# Substitutions in a minibinder against 6-carboxy-5,6,7,8-tetrahydropterin synthase

The target is 6-carboxy-5,6,7,8-tetrahydropterin synthase from Planctomycetota.

Target sequence: MSDSAAPAVYRVEVSKEAFTFAAAHFITFAKDICERIHGHNYGVRVTVEGPLDENRYVVDFIALRDAVLEITSQLDHHVLLPTDHQEIIVSQDERETTARFRDRRWVFPNEDCVLLPVINTTAEEIARVILEQIRERTRDKFGDAISMIEVAVDENCGQWGICRTAW

Starting binder sequence: GVRVYVSEDAEYAGIWLDLNPQLNYVPLRNKHPLKLRNGDVSVDAEHYDNAVELDIRDGDDTMFVRVYRDEDGDVEAEIER

Backbone model:
């Protein structure tokens, strides 16, 4: 029988310097101004909520850490490009990725780019992408063991974009 | 190698291409040319009104993937080797 206080909620937050990745991007403001290409050292924090397992842990920390490291390594040292922007048009041929915004054009080797399911490569959208990738890589291991996941991405010294969803 | 899986995001329907180390995405709705070569992997995408079809080659291995949105709005995938 619970007392007058709400039952305890268990959560784990993981934030490591090793989760940092460097990437270049550019975004639009109000869809009519496109900034110049630039980069950030992105920080990543992951929060997971759920019941405790038989060892009194919310989640297998090693599995979570390894998934995040793999994801951030795939973003690290790349140009992040949106596949769903209405005016930033991204195309790829056998050798090169081209991004166009009106009369402006950027051309990169294919291997330098990561194409992401986003409208703009904002911290919030990058956080959602990382969240989806964590889920994909850990579904067989975590299954239904956790209830909630949150990913926060920091572009600049504590300016976090956050995505949180039910597991 | 190449790993292919469908996005479960309701807003961003499409298919993930994990070309290690490169991570890429082919959207359902964005209908511009996607013809990718990365090492021994090639991907040619062809878009239709509510579907995308991928011809994927990984060395001697081939894969055809069709991703579409059904009548209920759910994203479905058909994969054929």
């Amino acid at each position: 029988m619970s007392d007058s206080a709400a039952p305890a909620v268990y959560r784990v937050e993981v934030s490591k310097e090793a989760f940092t990745f460097a990437a270049a991007h550019f975004i639009t403001f109000a869809k009519d101004i496109c900034e110049r290409i630039h980069g950030h050292n992105y920080g990543v924090r992951v929060t997971v909520e759920g019941p405790l397992d038989e060892n009194r842990y919310v989640v297998d920390f090693i599995a979570l850490r390894d998934a995040v490291l793999e994801i951030t390594s795939q973003l690290d040292h790349h140009v992040l490009l949106p596949t769903d922007h209405q005016e930033i048009i991204v195309s790829q041929d056998e050798r090169e990725t081209t991004a166009r915004f009106r009369d402006r054009r950027w051309v990169f080797p294919n291997e330098d780019c990561v194409l992401l399911p986003v409208i703009n490569t904002t911290a919030e959208e990058i956080a959602r992408v990382i969240l989806e990738q964590i889920r994909e890589r850990t579904r067989d291991k975590f299954g239904d063991a956790i209830s909630m996941i949150e990913v926060a991405v920091d572009e600049n010294c504590g300016q976090w974009g956050i995505c949180r969803t039910a597991w | 190698g190449v790993r292919v899986y469908v996005s479960e995001d309701a807003e961003y329907a499409g298919i993930w291409l994990d070309l290690n180390p490169q991570l890429n995405y082919v959207p359902l709705r964005n209908k511009h040319p996607l013809k990718l070569r990365n090492g021994d992997v090639s991907v040619d995408a062809e878009h239709y009104d509510n579907a995308v079809e991928l011809d994927i080659r990984d060395g001697d291995d081939t894969m055809f993937v069709r991703v579409y949105r059904d009548e209920d709005g759910d994203v479905e995938a058909e994969i054929e080797r």

However plausible, all structures and binding effects described here are computed predictions, not measurements.

## H32Y

The starting binder serves as the template, meaning the best design so far. Tyrosine replaces its loop residue H32, which rests against target I89 and V90 and hydrogen-bonds to the V90 backbone. The H32Y variant is predicted to lose affinity and is not kept. It yields no reliable bound model; the larger ring may fit poorly beside this target strand.

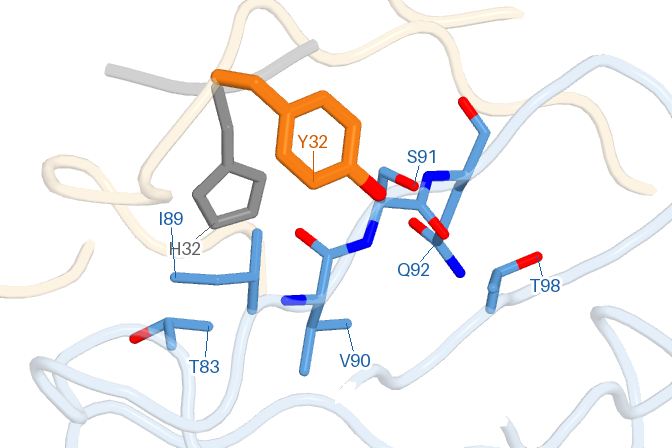
H32Y overlaid on the template pose near target T83, I89, V90 and S91, with the old side chain gray, the new one orange and target residues blue. Each close-up shows one of several predicted models, with close polar atoms joined by dashes; the description keeps to bonds found in a majority of the models.

## K35N

Binder K35, in strand 4, pairs with target Q92 through backbone hydrogen bonding. For K35N, predicted binding is about steady, and the template is unchanged. Asparagine keeps the pairing and extends it to target E94. These are main-chain bonds, which probably explains why the side-chain exchange matters little.

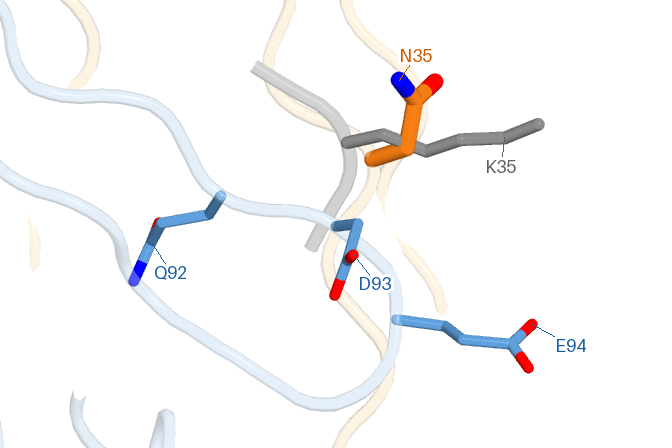
K35N beside target Q92, D93 and E94.

## Y12H, N20D and P27I

Binder Y12 lies against target D84, P117, V118, I119 and R128 and hydrogen-bonds to E125. Binder N20 grazes target Q74, and binder P27 contacts target T83. The computed verdict on the three substitutions is strongly detrimental, and none is retained. The new contacts are uncertain. Shrinking the well-packed tyrosine is a plausible cause, but its effect is not isolated.

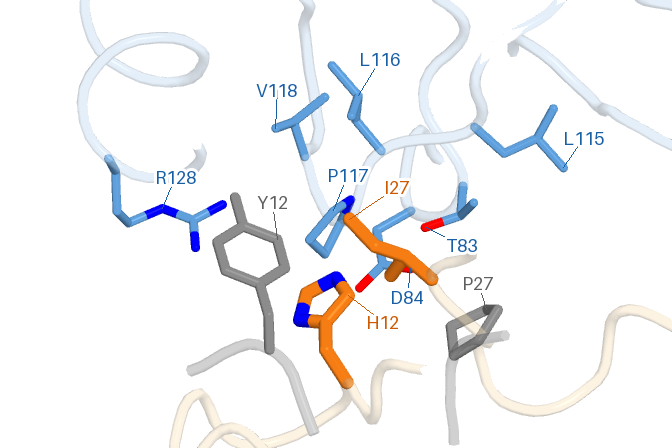
Y12H and P27I overlaid on the template pose near target T83, D84, P117, V118 and R128.

## W16F

Binder W16, in strand 2, covers target L116, P117, V129 and E132 and hydrogen-bonds to E132. Benchmarked against the template, W16F ranks far lower for predicted binding and is discarded. No dependable complex emerges. Phenylalanine is still aromatic, but it may be too small to span this largely nonpolar patch.

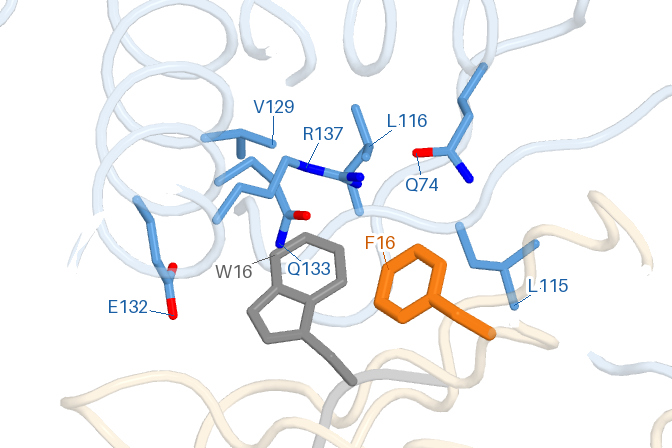
W16F overlaid on the template pose near target L116, V129, E132 and Q133.

## N24D

Binder N24, in strand 3, hydrogen-bonds to the backbone of target L115. The expected effect of N24D is to weaken binding greatly, so the template stands. The variant cannot be placed with confidence. Aspartate has no side-chain hydrogen-bond donor and would bring a negative charge against the target backbone, either of which could be costly.

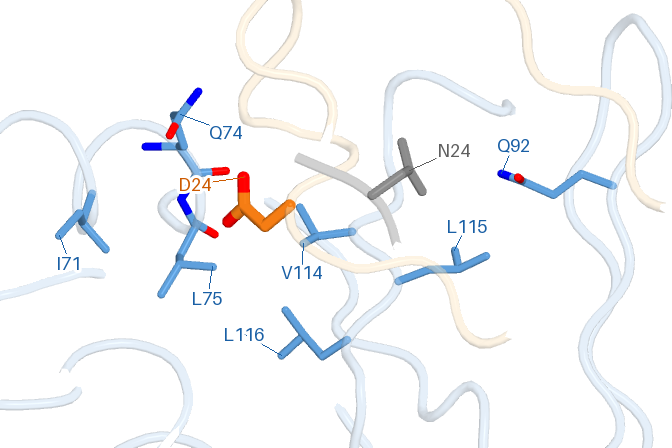
N24D overlaid on the template pose near target V114, L115 and L116.

## Q22N, N30R and S42T

Binder Q22 hydrogen-bonds to the target backbone at N110 and C113 and leans on E111. Binder N30 bonds to the backbone of target T83, while binder S42 makes no lasting contact. This combination is predicted to be highly unfavorable for binding and is dropped. Its bound arrangement is unresolved. A shorter amide at position 22 might not reach the target backbone, although the other substitutions could also contribute.

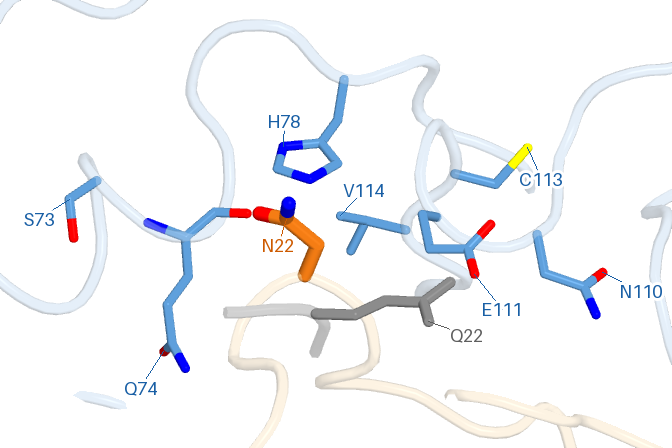
Q22N overlaid on the template pose near target N110, E111 and C113.

## N30Y, L36E and N38E

Binder N30 bonds to the target T83 backbone, binder L36 rests on target N110, and binder N38 brushes target E111. The triple variant is expected to lose much of its affinity and is not carried forward. No trustworthy model of its contacts is available. The two glutamates may be repelled by target E111, and the bond to T83 may be lost, but these possibilities cannot be separated.

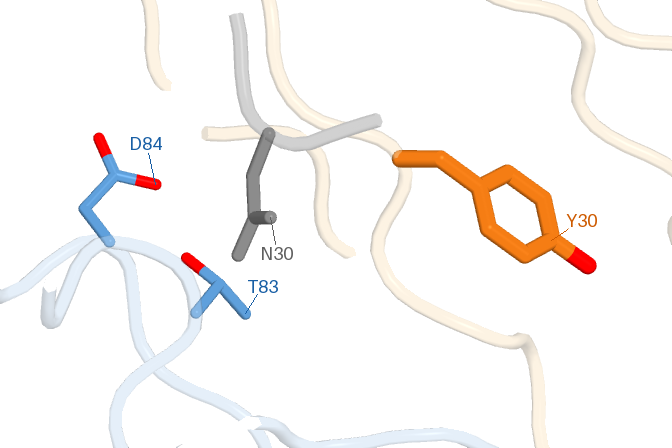
N30Y overlaid on the template pose near target T83 and D84.

## L34N

Binder L34, in strand 4, sits against target Q92. For L34N, modelled binding is far lower, and leucine stays. The variant has no well-defined position on the target. A small polar amide probably cannot reproduce the packing of leucine beside the paired strands.

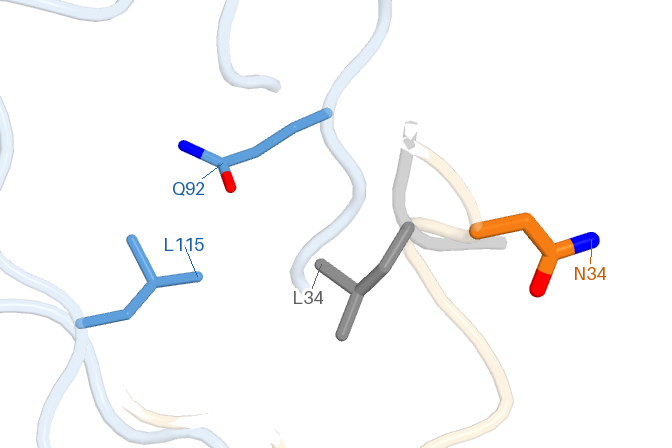
L34N overlaid on the template pose near target Q92 and L115.

## R3N, N20Y and P33Y

Binder R3 forms a salt bridge with target E136. Binder N20 only skims target Q74, as binder P33 does target V90, S91 and Q92. The prediction judges this design severely detrimental to binding, and it is set aside. Its contacts cannot be assigned. Loss of the salt bridge, added bulk in two loops and loss of proline's rigidity are all possible causes.

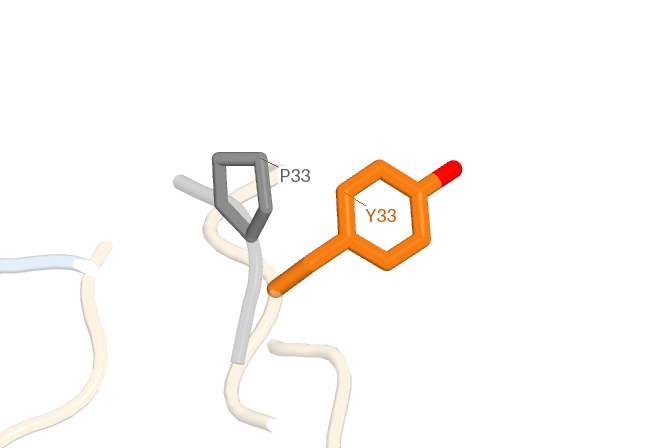
P33Y overlaid on the template pose, with no target residue near enough to draw.

## E8Y, N24T and Y25F

Binder E8 forms a salt bridge with target R139. Binder N24 and the main chain of Y25 both hydrogen-bond to the target L115 backbone, and Y25 also lies on target L116 and P117. Compared with the template, this design ranks higher for predicted binding and becomes the new template.

Binder T24 and F25 preserve the contacts of their predecessors, whereas Y8 has no stable partner. Binder S7 and W16 lose their hydrogen bonds to target E132, and W16 no longer rests against it. The contacts alone do not explain the gain. Threonine's preference for strands may help, but no single substitution can be credited.

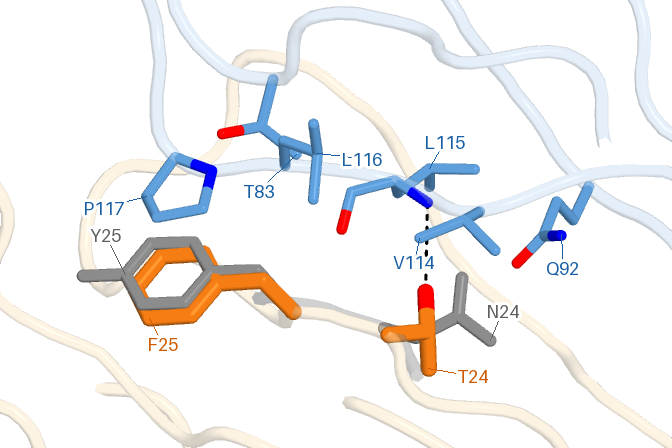
N24T and Y25F beside target V114, L115, L116 and P117.

## Y8R

Arginine replaces binder Y8, a loop residue with no persistent target contact. The predicted effect of Y8R is to leave binding roughly as it is, so tyrosine remains. Arginine finds no lasting partner either, suggesting that this position contributes little to the present interface.

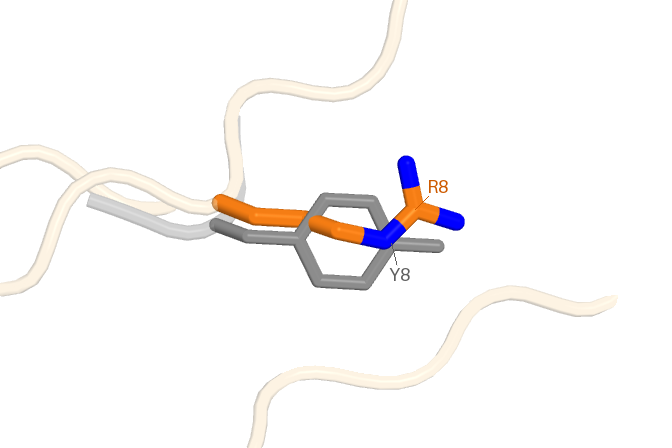
Y8R, with no target residue near enough to draw.

## W16L

In the current template, binder W16 spans target L116, P117, V129 and Q133. W16L is computed to be very unfavorable for binding and is rejected. No reliable complex results. The template already lacks the hydrogen bond to target E132, so the losses with both leucine and phenylalanine suggest that the broad indole surface is what matters.

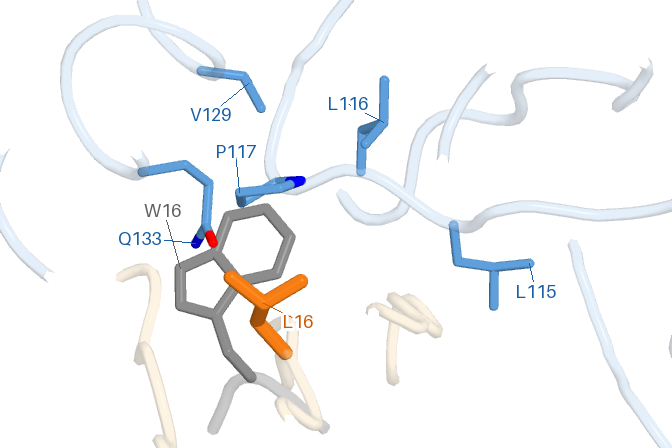
W16L overlaid on the template pose near target L116, P117, V129 and Q133.

## P21G

Binder P21, in the loop before strand 3, makes only glancing contact with target Q74. The P21G variant is predicted to gain affinity and becomes the template. The glycine backbone hydrogen-bonds to target Q74, and binder L36 gains contact with target Q92. Removing the proline ring frees a backbone NH and permits new conformations, which may let the loop settle against the target.

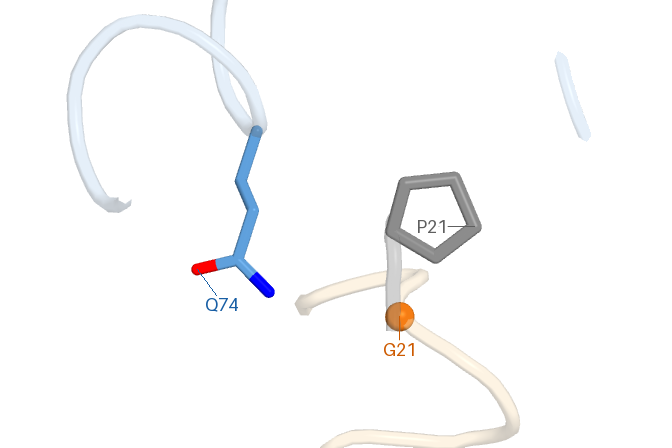
P21G beside target Q74.

## H32I

Binder H32 now rests against target I89 and S91. For H32I, predicted binding is higher, and the substitution joins the template. Isoleucine nestles against target T83 and V90. Elsewhere, binder Q22 gains packing with target E111, binder P33 with target S91, and binder K35 adds backbone pairing with target E94. A compact, branched hydrophobe appears to suit this site better than histidine or the bulkier tyrosine, perhaps letting the neighboring strands align more closely.

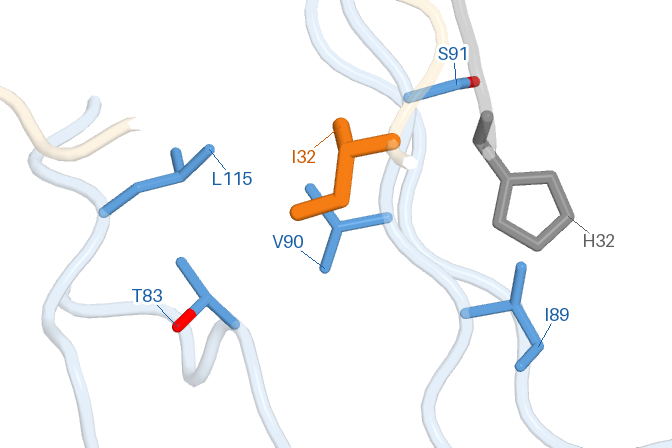
H32I among target T83, I89, V90 and S91.

## F25M, P33L and L36R

Binder F25 contacts target T83 and P117 and pairs with the L115 backbone. Binder P33 contacts target S91 and pairs with the Q92 backbone, while binder L36 lies against target Q92 and N110. The computed verdict on these substitutions is strongly detrimental, leaving the template in place. The new contacts are not reliably modelled. The design removes an aromatic ring, loosens a loop and puts charge at a packing site, and any of these might be responsible.

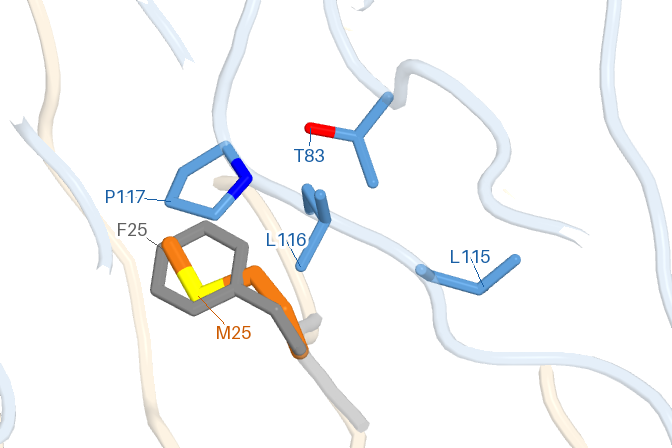
F25M near target T83, L115, L116 and P117.

## Q22M, F25W and R29K

Binder Q22 hydrogen-bonds to the target backbone at N110, E111 and C113 and leans on E111. Binder F25 contacts target T83 and P117 and pairs with L115, and binder R29 forms a salt bridge with target D84. Set against the template, this design ranks lower for predicted binding and is not adopted.

Binder M22 still touches target E111 but loses the hydrogen bonds, and binder K29 scarcely reaches target D84. Binder W25 keeps the contacts of phenylalanine, adding packing with target L115 and L116 and a hydrogen bond to T83, while binder T24 loses its bond to target L115. The lost polar interactions may outweigh the added contacts, although the individual effects are unknown.

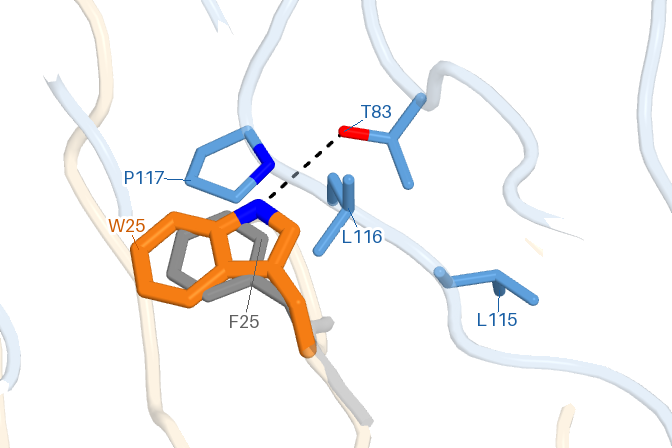
F25W near target T83, L115, L116 and P117.

## The design carrying E8Y, P21G, N24T, Y25F and H32I

The best design overall carries these five substitutions. It ranks far above the starting binder for predicted binding, and its interface is modelled with confidence.

Final binder sequence: GVRVYVSYDAEYAGIWLDLNGQLTFVPLRNKIPLKLRNGDVSVDAEHYDNAVELDIRDGDDTMFVRVYRDEDGDVEAEIER

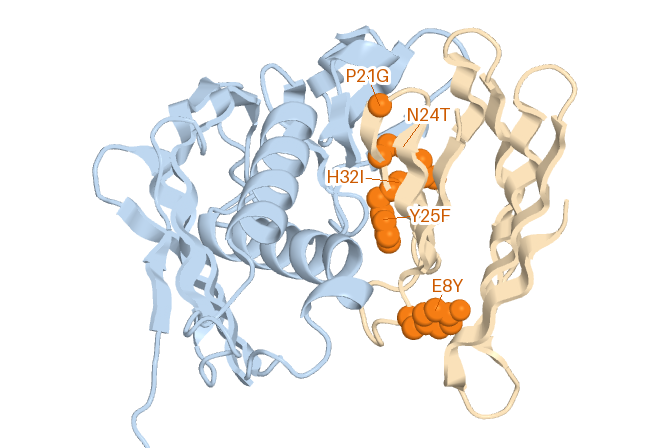
The whole final complex, with the target pale blue, the binder pale orange and the side chains that differ from the start as orange spheres.

The predictions favor a binder that pairs with two target strands, through the main chain of binder F25 at target L115 and of binder P33 and K35 at target Q92 and E94. Around this pairing they favor nonpolar packing. Single substitutions support tryptophan at binder position 16 over target L116, P117 and V129, isoleucine at 32 against target T83 and V90, and leucine at 34 against target Q92. They also support a flexible glycine at binder position 21, beside target Q74. Binder position 24 appears to need a neutral hydrogen-bonding side chain, such as threonine or asparagine.

Evidence from combined substitutions is less direct. It favors keeping aromatic residues at binder positions 12 and 25, glutamine at 22 for its bonds to the target backbone, arginine at 29 opposite target D84, asparagine at 30, proline at 33 and leucine at 36. Binder positions 8 and 35 tolerate the alternatives tried.

The predictions argue against smaller side chains at binder position 16, aspartate at 24, tyrosine at 32, a small polar residue at 34 and, more tentatively, either charge at 36.